Student: The target is a nuclear transport factor 2 family protein from Streptomyces: MATADRFRAAVDNRDLAALDDLFTDDIRFYSPVKFAPFEGKPLVLGLFGVLLRTFEDFRYIGEYTGAAQTSGDGASAPSAVLLFRARAGGRDIHGIDLLHFDDDGRIKEFTVMVRPQSAVQALGEAVRSGLVADGLLPASADR

The starting nanobody, numbered sequentially, is: QVQLQESGGGLVQPGGSLRLSCAASGTENRIDGFGWYRQAPGKERELVASILVRRYKNYAESVEGRFTISRDNVKNTLYLQMNSLKPEDTAMYYCRDRLYDSWGQGTQVTVSS

Here is the predicted structure of the unmutated complex.
């Protein structure tokens, strides 16, 4: 089963253990709200814990596969783009997940792009609030 | 549908110990994404300890070294061992499944002389 299929199954089942198996230890997650990535598997798994409960009516609607340069070191890597639809904060979301795989087929970079701008902002606030609630950001951090 | 029931709270003197339990149903054998939170009167609910998945645990700084979170996947139960209790630990303690944003009803812990 290709890694993208296993990833979709893990998301459908909210299966953090499957995600732990699919992610590299040094995974980088690029959110649609900030340029700097979330780095490292513990933080990225925590982020998925928030994302999985934040999105409503989440479903993947398409896939493209190929190769693309990574955002980290620019090396060409096998990749997939997974198209999704969802709601969050009362707003409809059109999104894509760009996955870059390492030589073992694990996900080493995960890039999310979302439209429209108002949904990006609502999602960003919900995720930040969830990270604070889960102890992954300090409650005293600037909002 | 996930359902959570806490138990094990009570009145204890400073320096004492308690073990909280959270029985989960509707999760099969999954205790991933679970945590313990507490809320003292007039304060915001705060994270105490959590298990994200496997070895990825997190503790509030105020309880680290004194509290231990653990799980029994056979019994589908989350535990919080609380040692060296202080009056500041007095609160209602809640179990939460963060993946489905489900909360238990809470169990009261009171630490007083």
């Amino acid at each position: 089963m290709a890694t993208a299929d296993r990833f979709r199954a893990a998301v459908d089942n909210r299966d953090l253990a499957a995600l732990d198996d699919l992610f590299t230890d040094d995974i980088r997650f690029y959110s649609p709200v900030k340029f700097a990535p979330f780095e490292g598997k513990p933080l990225v798994l925590g982020l998925f814990g928030v994302l999985l409960r934040t999105f409503e009516d989440f479903r993947y609607i398409g896939e493209y596969t190929g190769a693309a340069q990574t955002s980290g070191d620019g090396a060409s890597a096998p990749s997939a783009v997974l198209l999704f639809r969802a709601r969050a904060g009362g707003r409809d979301i059109h999104g894509i997940d760009l996955l870059h795989f390492d030589d073992d087929g694990r996900i080493k970079e995960f890039t999310v792009m979302v439209r429209p701008q108002s949904a990006v902002q609502a999602l960003g606030e919900a995720v930040r609030s969830g990270l604070v609630a889960d102890g992954l950001l300090p409650a005293s951090a600037d909002r | 549908q996930v359902q959570l029931q806490e138990s094990g709270g009570g009145l204890v003197q400073p320096g004492g110990s308690l073990r909280l339990s959270c029985a989960a149903s509707g999760t099969e054998n999954r205790i991933d994404g679970f945590g313990w939170y507490r809320q003292a009167p007039g304060k915001e609910r705060e994270l105490v300890a959590s298990i994200l998945v496997r070895r990825y645990k997190n503790y509030a700084e105020s309880v680290e070294g004194r509290f231990t979170i653990s799980r029994d996947n056979v019994k589908n139960t989350l535990y919080l061992q609380m040692n060296s209790l202080k009056p500041e630990d007095t609160a209602m303690y809640y179990c939460r499944d963060r993946l489905y944003d489900s909360w238990g009803q809470g169990t009261q812990v009171t630490v007083s002389s």

Tutor: All structures and binding outcomes here are computed predictions, not measurements.

Student: True or false: N29V+R54S+L99V is predicted to outperform the starting design.

Tutor: False, it underperforms. The binder's R54, in CDR2, forms salt bridges with target D20 and D21 and a hydrogen bond to A17's backbone; short, neutral serine keeps none. In CDR3, V99 loses leucine's contact with target G49. Position 29 stays off the interface.

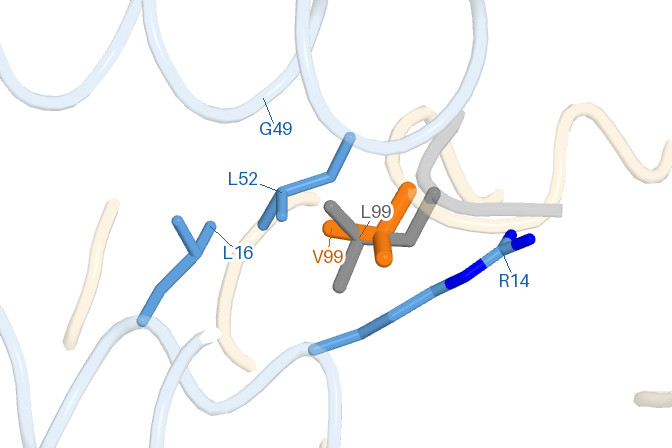
L99V beside target R14, L16 and G49, with the old side chain gray, the new orange and the target blue. Here and below, any dashes link polar atoms that lie close in one sampled model; the discussion ignores those that don't recur across predictions.

Student: If R54P+Y100I were the only difference, would predicted binding stay the same?

Tutor: No, it falls sharply, leaving no reliable placement. Proline cannot supply R54's charge, and isoleucine removes the ring resting against target R14. Either could matter.

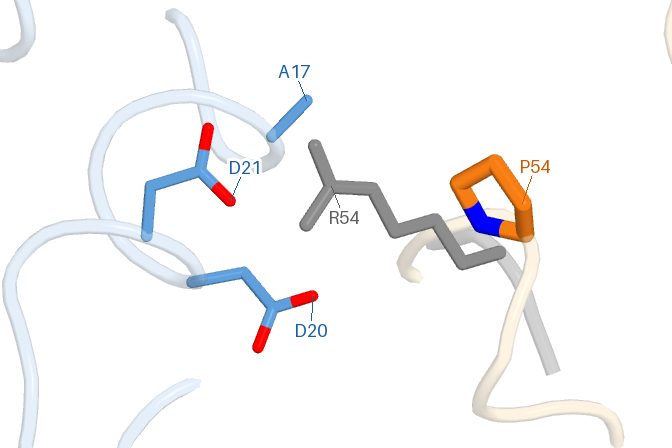
R54P near target A17, D20 and D21.

Student: True or false: L52S+N58H changes predicted binding very little.

Tutor: False; it deteriorates badly, with no dependable pose. The binder's L52 covers target L16, L45 and G46, a nonpolar patch probably ill-suited to serine. N58 only grazes the target, but the swaps aren't separated.

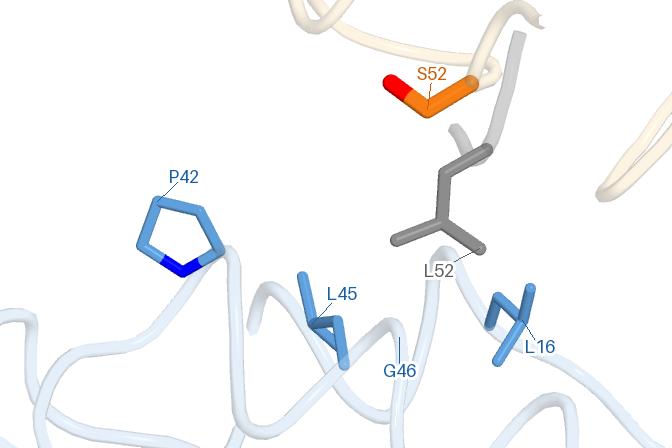
L52S, overlaid on the earlier pose, near target L16, L45 and G46.

Student: How does G33S+L99R+Y100F stack up against the starting design in the predictions?

Tutor: Behind it. R99 keeps the backbone hydrogen bond to target R14 but loses leucine's packing on L16 and G49, which may prefer an uncharged partner. F100 still lies against R14, and position 33 still just brushes L16.

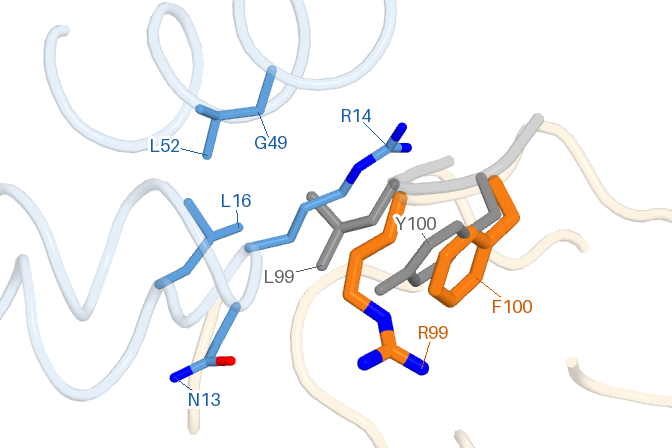
L99R+Y100F near target R14, L16 and G49.

Student: Does R54S+R98K weaken or strengthen the modelled grip?

Tutor: It weakens it. K98 preserves arginine's contacts, including the salt bridge to target D134, so losing R54 is the likelier cause. The binder's R55 picks up target D20, apparently without compensating.

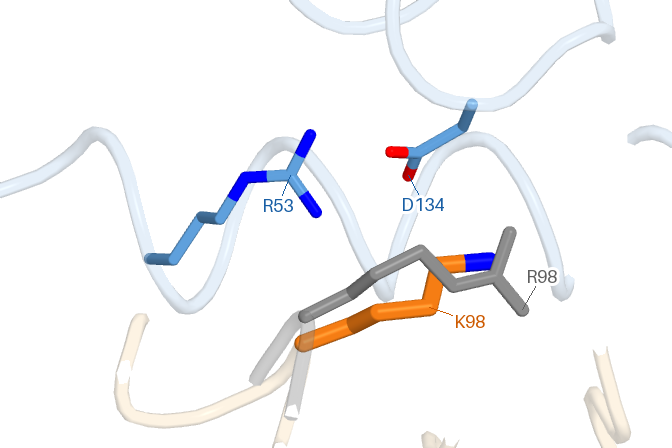
R98K beside target R53 and D134.

Student: Is predicted binding lower or higher after R54H+R98E?

Tutor: Lower. H54 makes no lasting contact with the target's acidic pair. E98 keeps the backbone hydrogen bond to target R53 but puts a negative charge beside D134. Both may hurt.

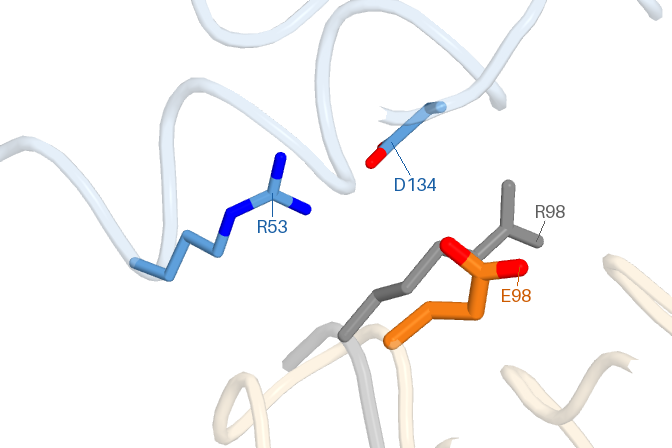
R98E beside target R53 and D134.

Student: True or false: R30L+R96M should outperform the starting design.

Tutor: False, it is predicted to do far worse, with no credible placement. The binder's R30 merely skims target R14, whereas R96 pairs with D134, despite lying near the positive R53. Losing that salt bridge is the more obvious suspect.

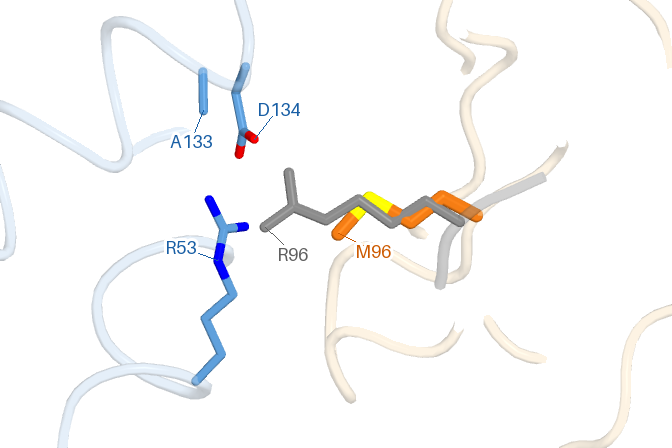
R96M near target R53, A133 and D134.

Student: With only V53M+R98N, would predicted binding remain the same?

Tutor: No, it decreases. The binder's V53 sits on target L16 and A17; longer methionine leaves A17 for D20 and L45, possibly unsettling its neighbours, since binder L52 and R54 lose some packing. N98 also gives up the salt bridge to target D134.

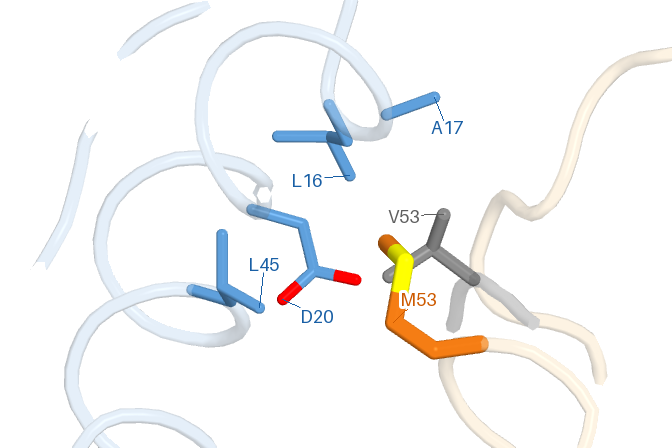
V53M among target L16, A17, D20 and L45.

Student: True or false: N58H+R98A makes little difference to predicted binding.

Tutor: False; it improves, making this the best design so far. H58 hydrogen-bonds to the backbone of target G135, which asparagine scarcely reached. A98 loses its hold on target D134 but keeps the backbone bond to R53, so that salt bridge looks dispensable here. Neither swap can take sole credit.

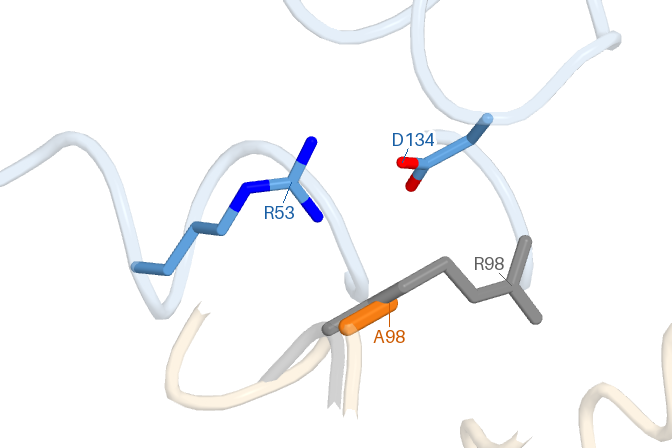
R98A beside target R53 and D134.

Student: Where do the predictions put L52I+R55K+L99I against that design?

Tutor: Behind it. I52 only grazes the patch leucine covered, and I99 loses target G49. K55 gains a salt bridge to target D20, but the binder's R54 loses both of its own.

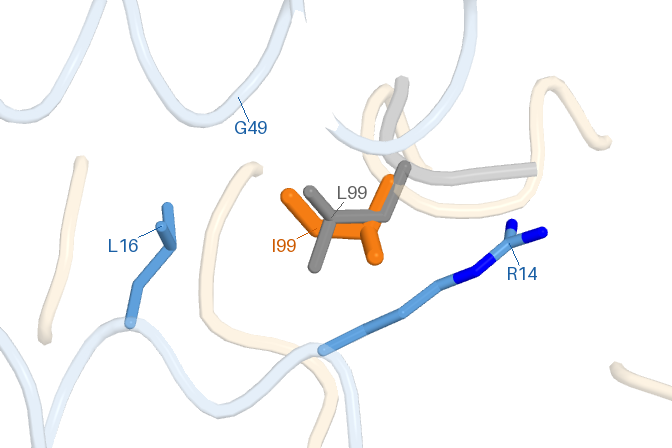
L99I near target R14, L16 and G49.

Student: Does L52I+L99I, without the lysine, weaken or strengthen the predicted grip?

Tutor: It weakens it. Again the isoleucines loosen contact with the target's nonpolar patch, and binder R54 loses D20 and D21. Perhaps their branching near the backbone shifts how the loops sit.

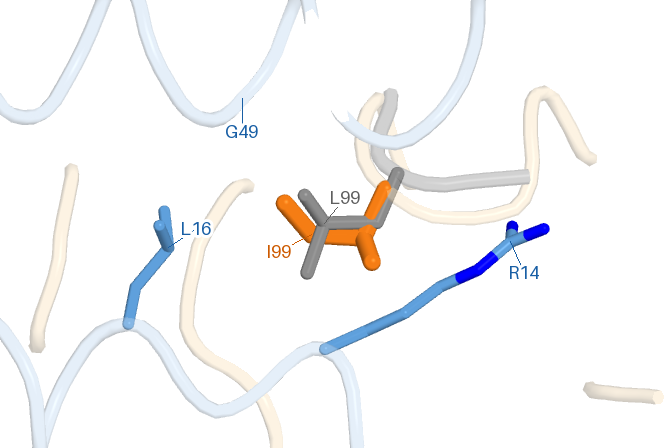
L99I beside target R14, L16 and G49.

Student: Is modelled binding lower or higher after K57L+L99I?

Tutor: Neither; it is essentially the same, and the swaps aren't kept. Position 57 stays clear of the target. With binder L52 in place, I99 retains target L16 and G49, so its fit seems to depend on context.

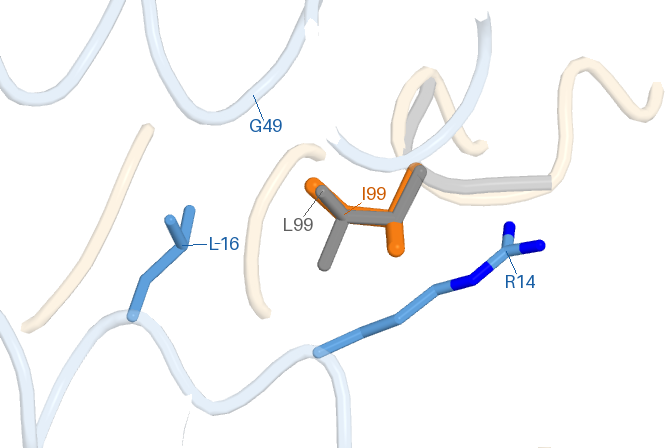
L99I with target R14, L16 and G49.

Student: True or false: V53N+R54S is expected to outperform the best design so far.

Tutor: False, it falls far short, with no trustworthy pose. Asparagine puts a polar group where valine meets target L16 and A17, while serine removes the neighbouring salt bridges. The losses plausibly compound.

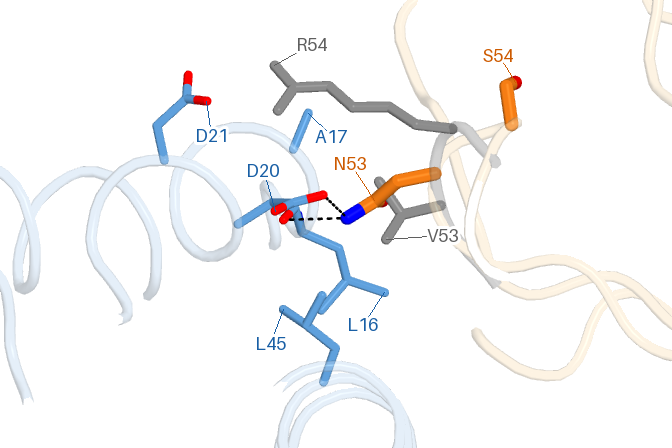
V53N+R54S near target L16, A17, D20 and D21.

Student: If Y56Q+Y100P were the only change, would predicted binding hold steady?

Tutor: No, it drops steeply, and no convincing complex emerges. Both rings go: Y56 from target P42 and L45, and Y100 from R14. Proline may also distort CDR3.

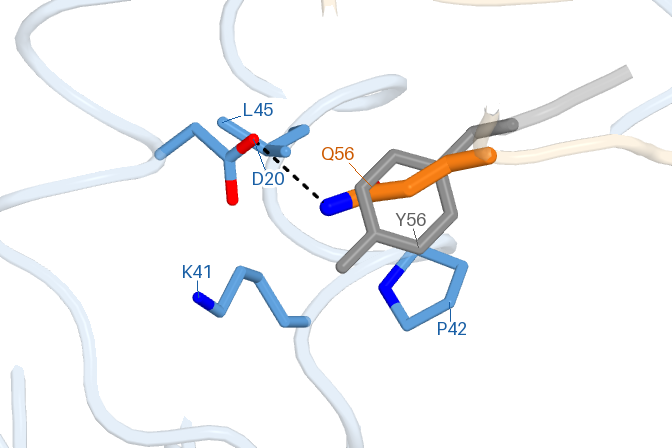
Y56Q near target D20, K41, P42 and L45.

Student: True or false: I31L+F34M+L52I leaves predicted binding about the same.

Tutor: False; it improves, and all three swaps carry forward. I52 keeps target L45 and G46 but leaves L16. Binder V53 gains target L45, H58 gains L136, and framework L47 gains G135. Positions 31 and 34, in CDR1, make no steady contact, so they may act through loop shape. The contacts don't settle which swap helps.

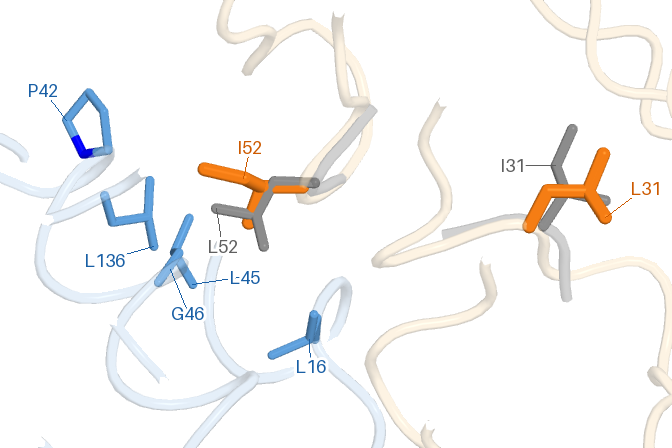
L52I and I31L, with target L16, L45, G46 and L136.

Student: How does R55K+K57L compare with that design in the predictions?

Tutor: It is ahead, and becomes the best design so far. Neither position steadily touches the target before or after, so contacts don't explain the gain.

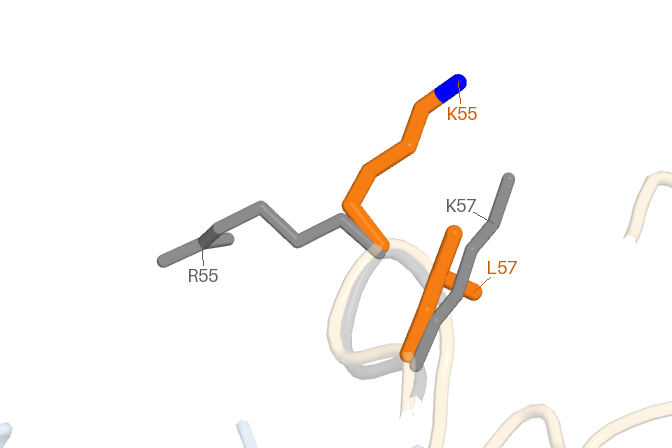
R55K+K57L, with no target residue close enough to draw.

Student: Does N29L+R54S+H58N weaken or strengthen the computed grip?

Tutor: It weakens it. S54 again abandons target A17, D20 and D21. N58 keeps the hydrogen bond to target G135 but lacks the ring's packing on L136. Position 29 stays out of contact.

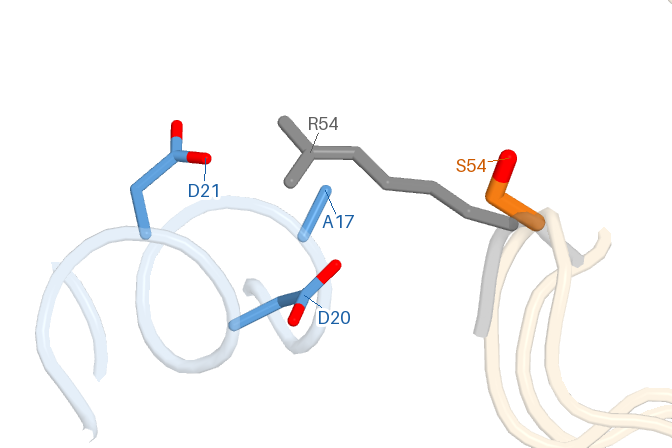
R54S near target A17, D20 and D21.

Student: Is predicted binding lower or higher after N29A+K55R+L99I?

Tutor: Lower. I99 loses target G49, and binder H58 slips off L136. Positions 29 and 55 make no steady contact, though restoring R55 undoes part of an earlier favorable pair, so the cause is uncertain.

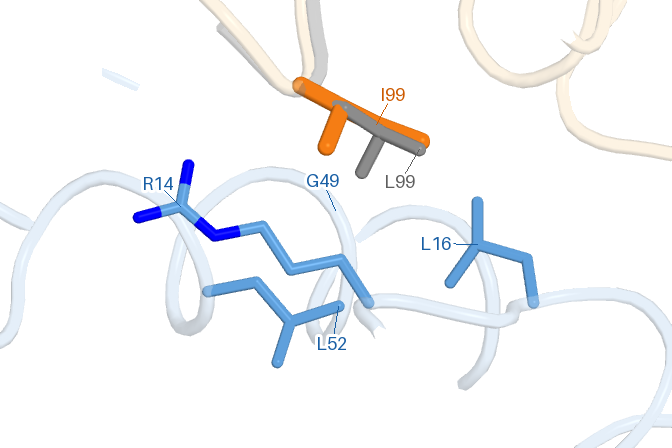
L99I near target R14, L16 and G49.

Student: Which design is best overall?

Tutor: The one carrying I31L+F34M+L52I+R55K+K57L+N58H+R98A, predicted to bind far better than the start, with a confidently modelled interface: QVQLQESGGGLVQPGGSLRLSCAASGTENRLDGMGWYRQAPGKERELVASIIVRKYLHYAESVEGRFTISRDNVKNTLYLQMNSLKPEDTAMYYCRDALYDSWGQGTQVTVSS

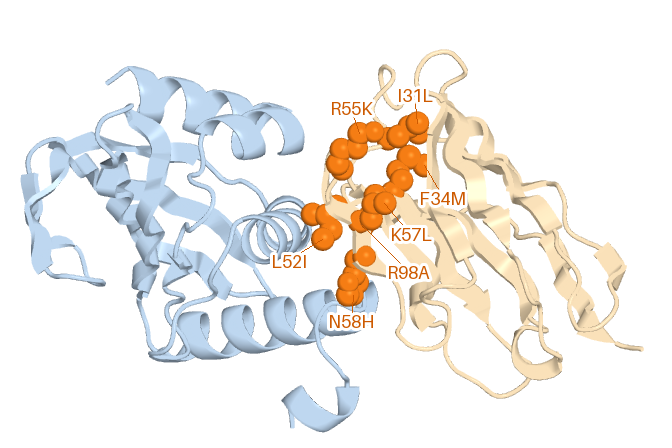
The final complex, target pale blue and binder pale orange, with changed side chains as orange spheres.

Student: What does this target want from a binder?

Tutor: The predictions favor arginine at binder position 54, facing target D20 and D21; every design replacing it fares worse. They favor nonpolar side chains over target L16, A17, L45 and G49: leucine or, in the right context, isoleucine at 52, valine at 53 and leucine at 99. The best design also has aromatic rings at the edges, Y56 on target P42 and L45, Y100 on R14, and H58 on L136 while hydrogen-bonding to G135. Binder R96 pairs with target D134, and position 98 can be small because it bonds through its backbone.

The predictions argue against polar or charged swaps over the nonpolar patch, removing R96, an acid beside target D134, proline at binder 54 or 100, and isoleucine at 52 and 99 together. Since the swaps always come in groups, each individual preference remains an inference.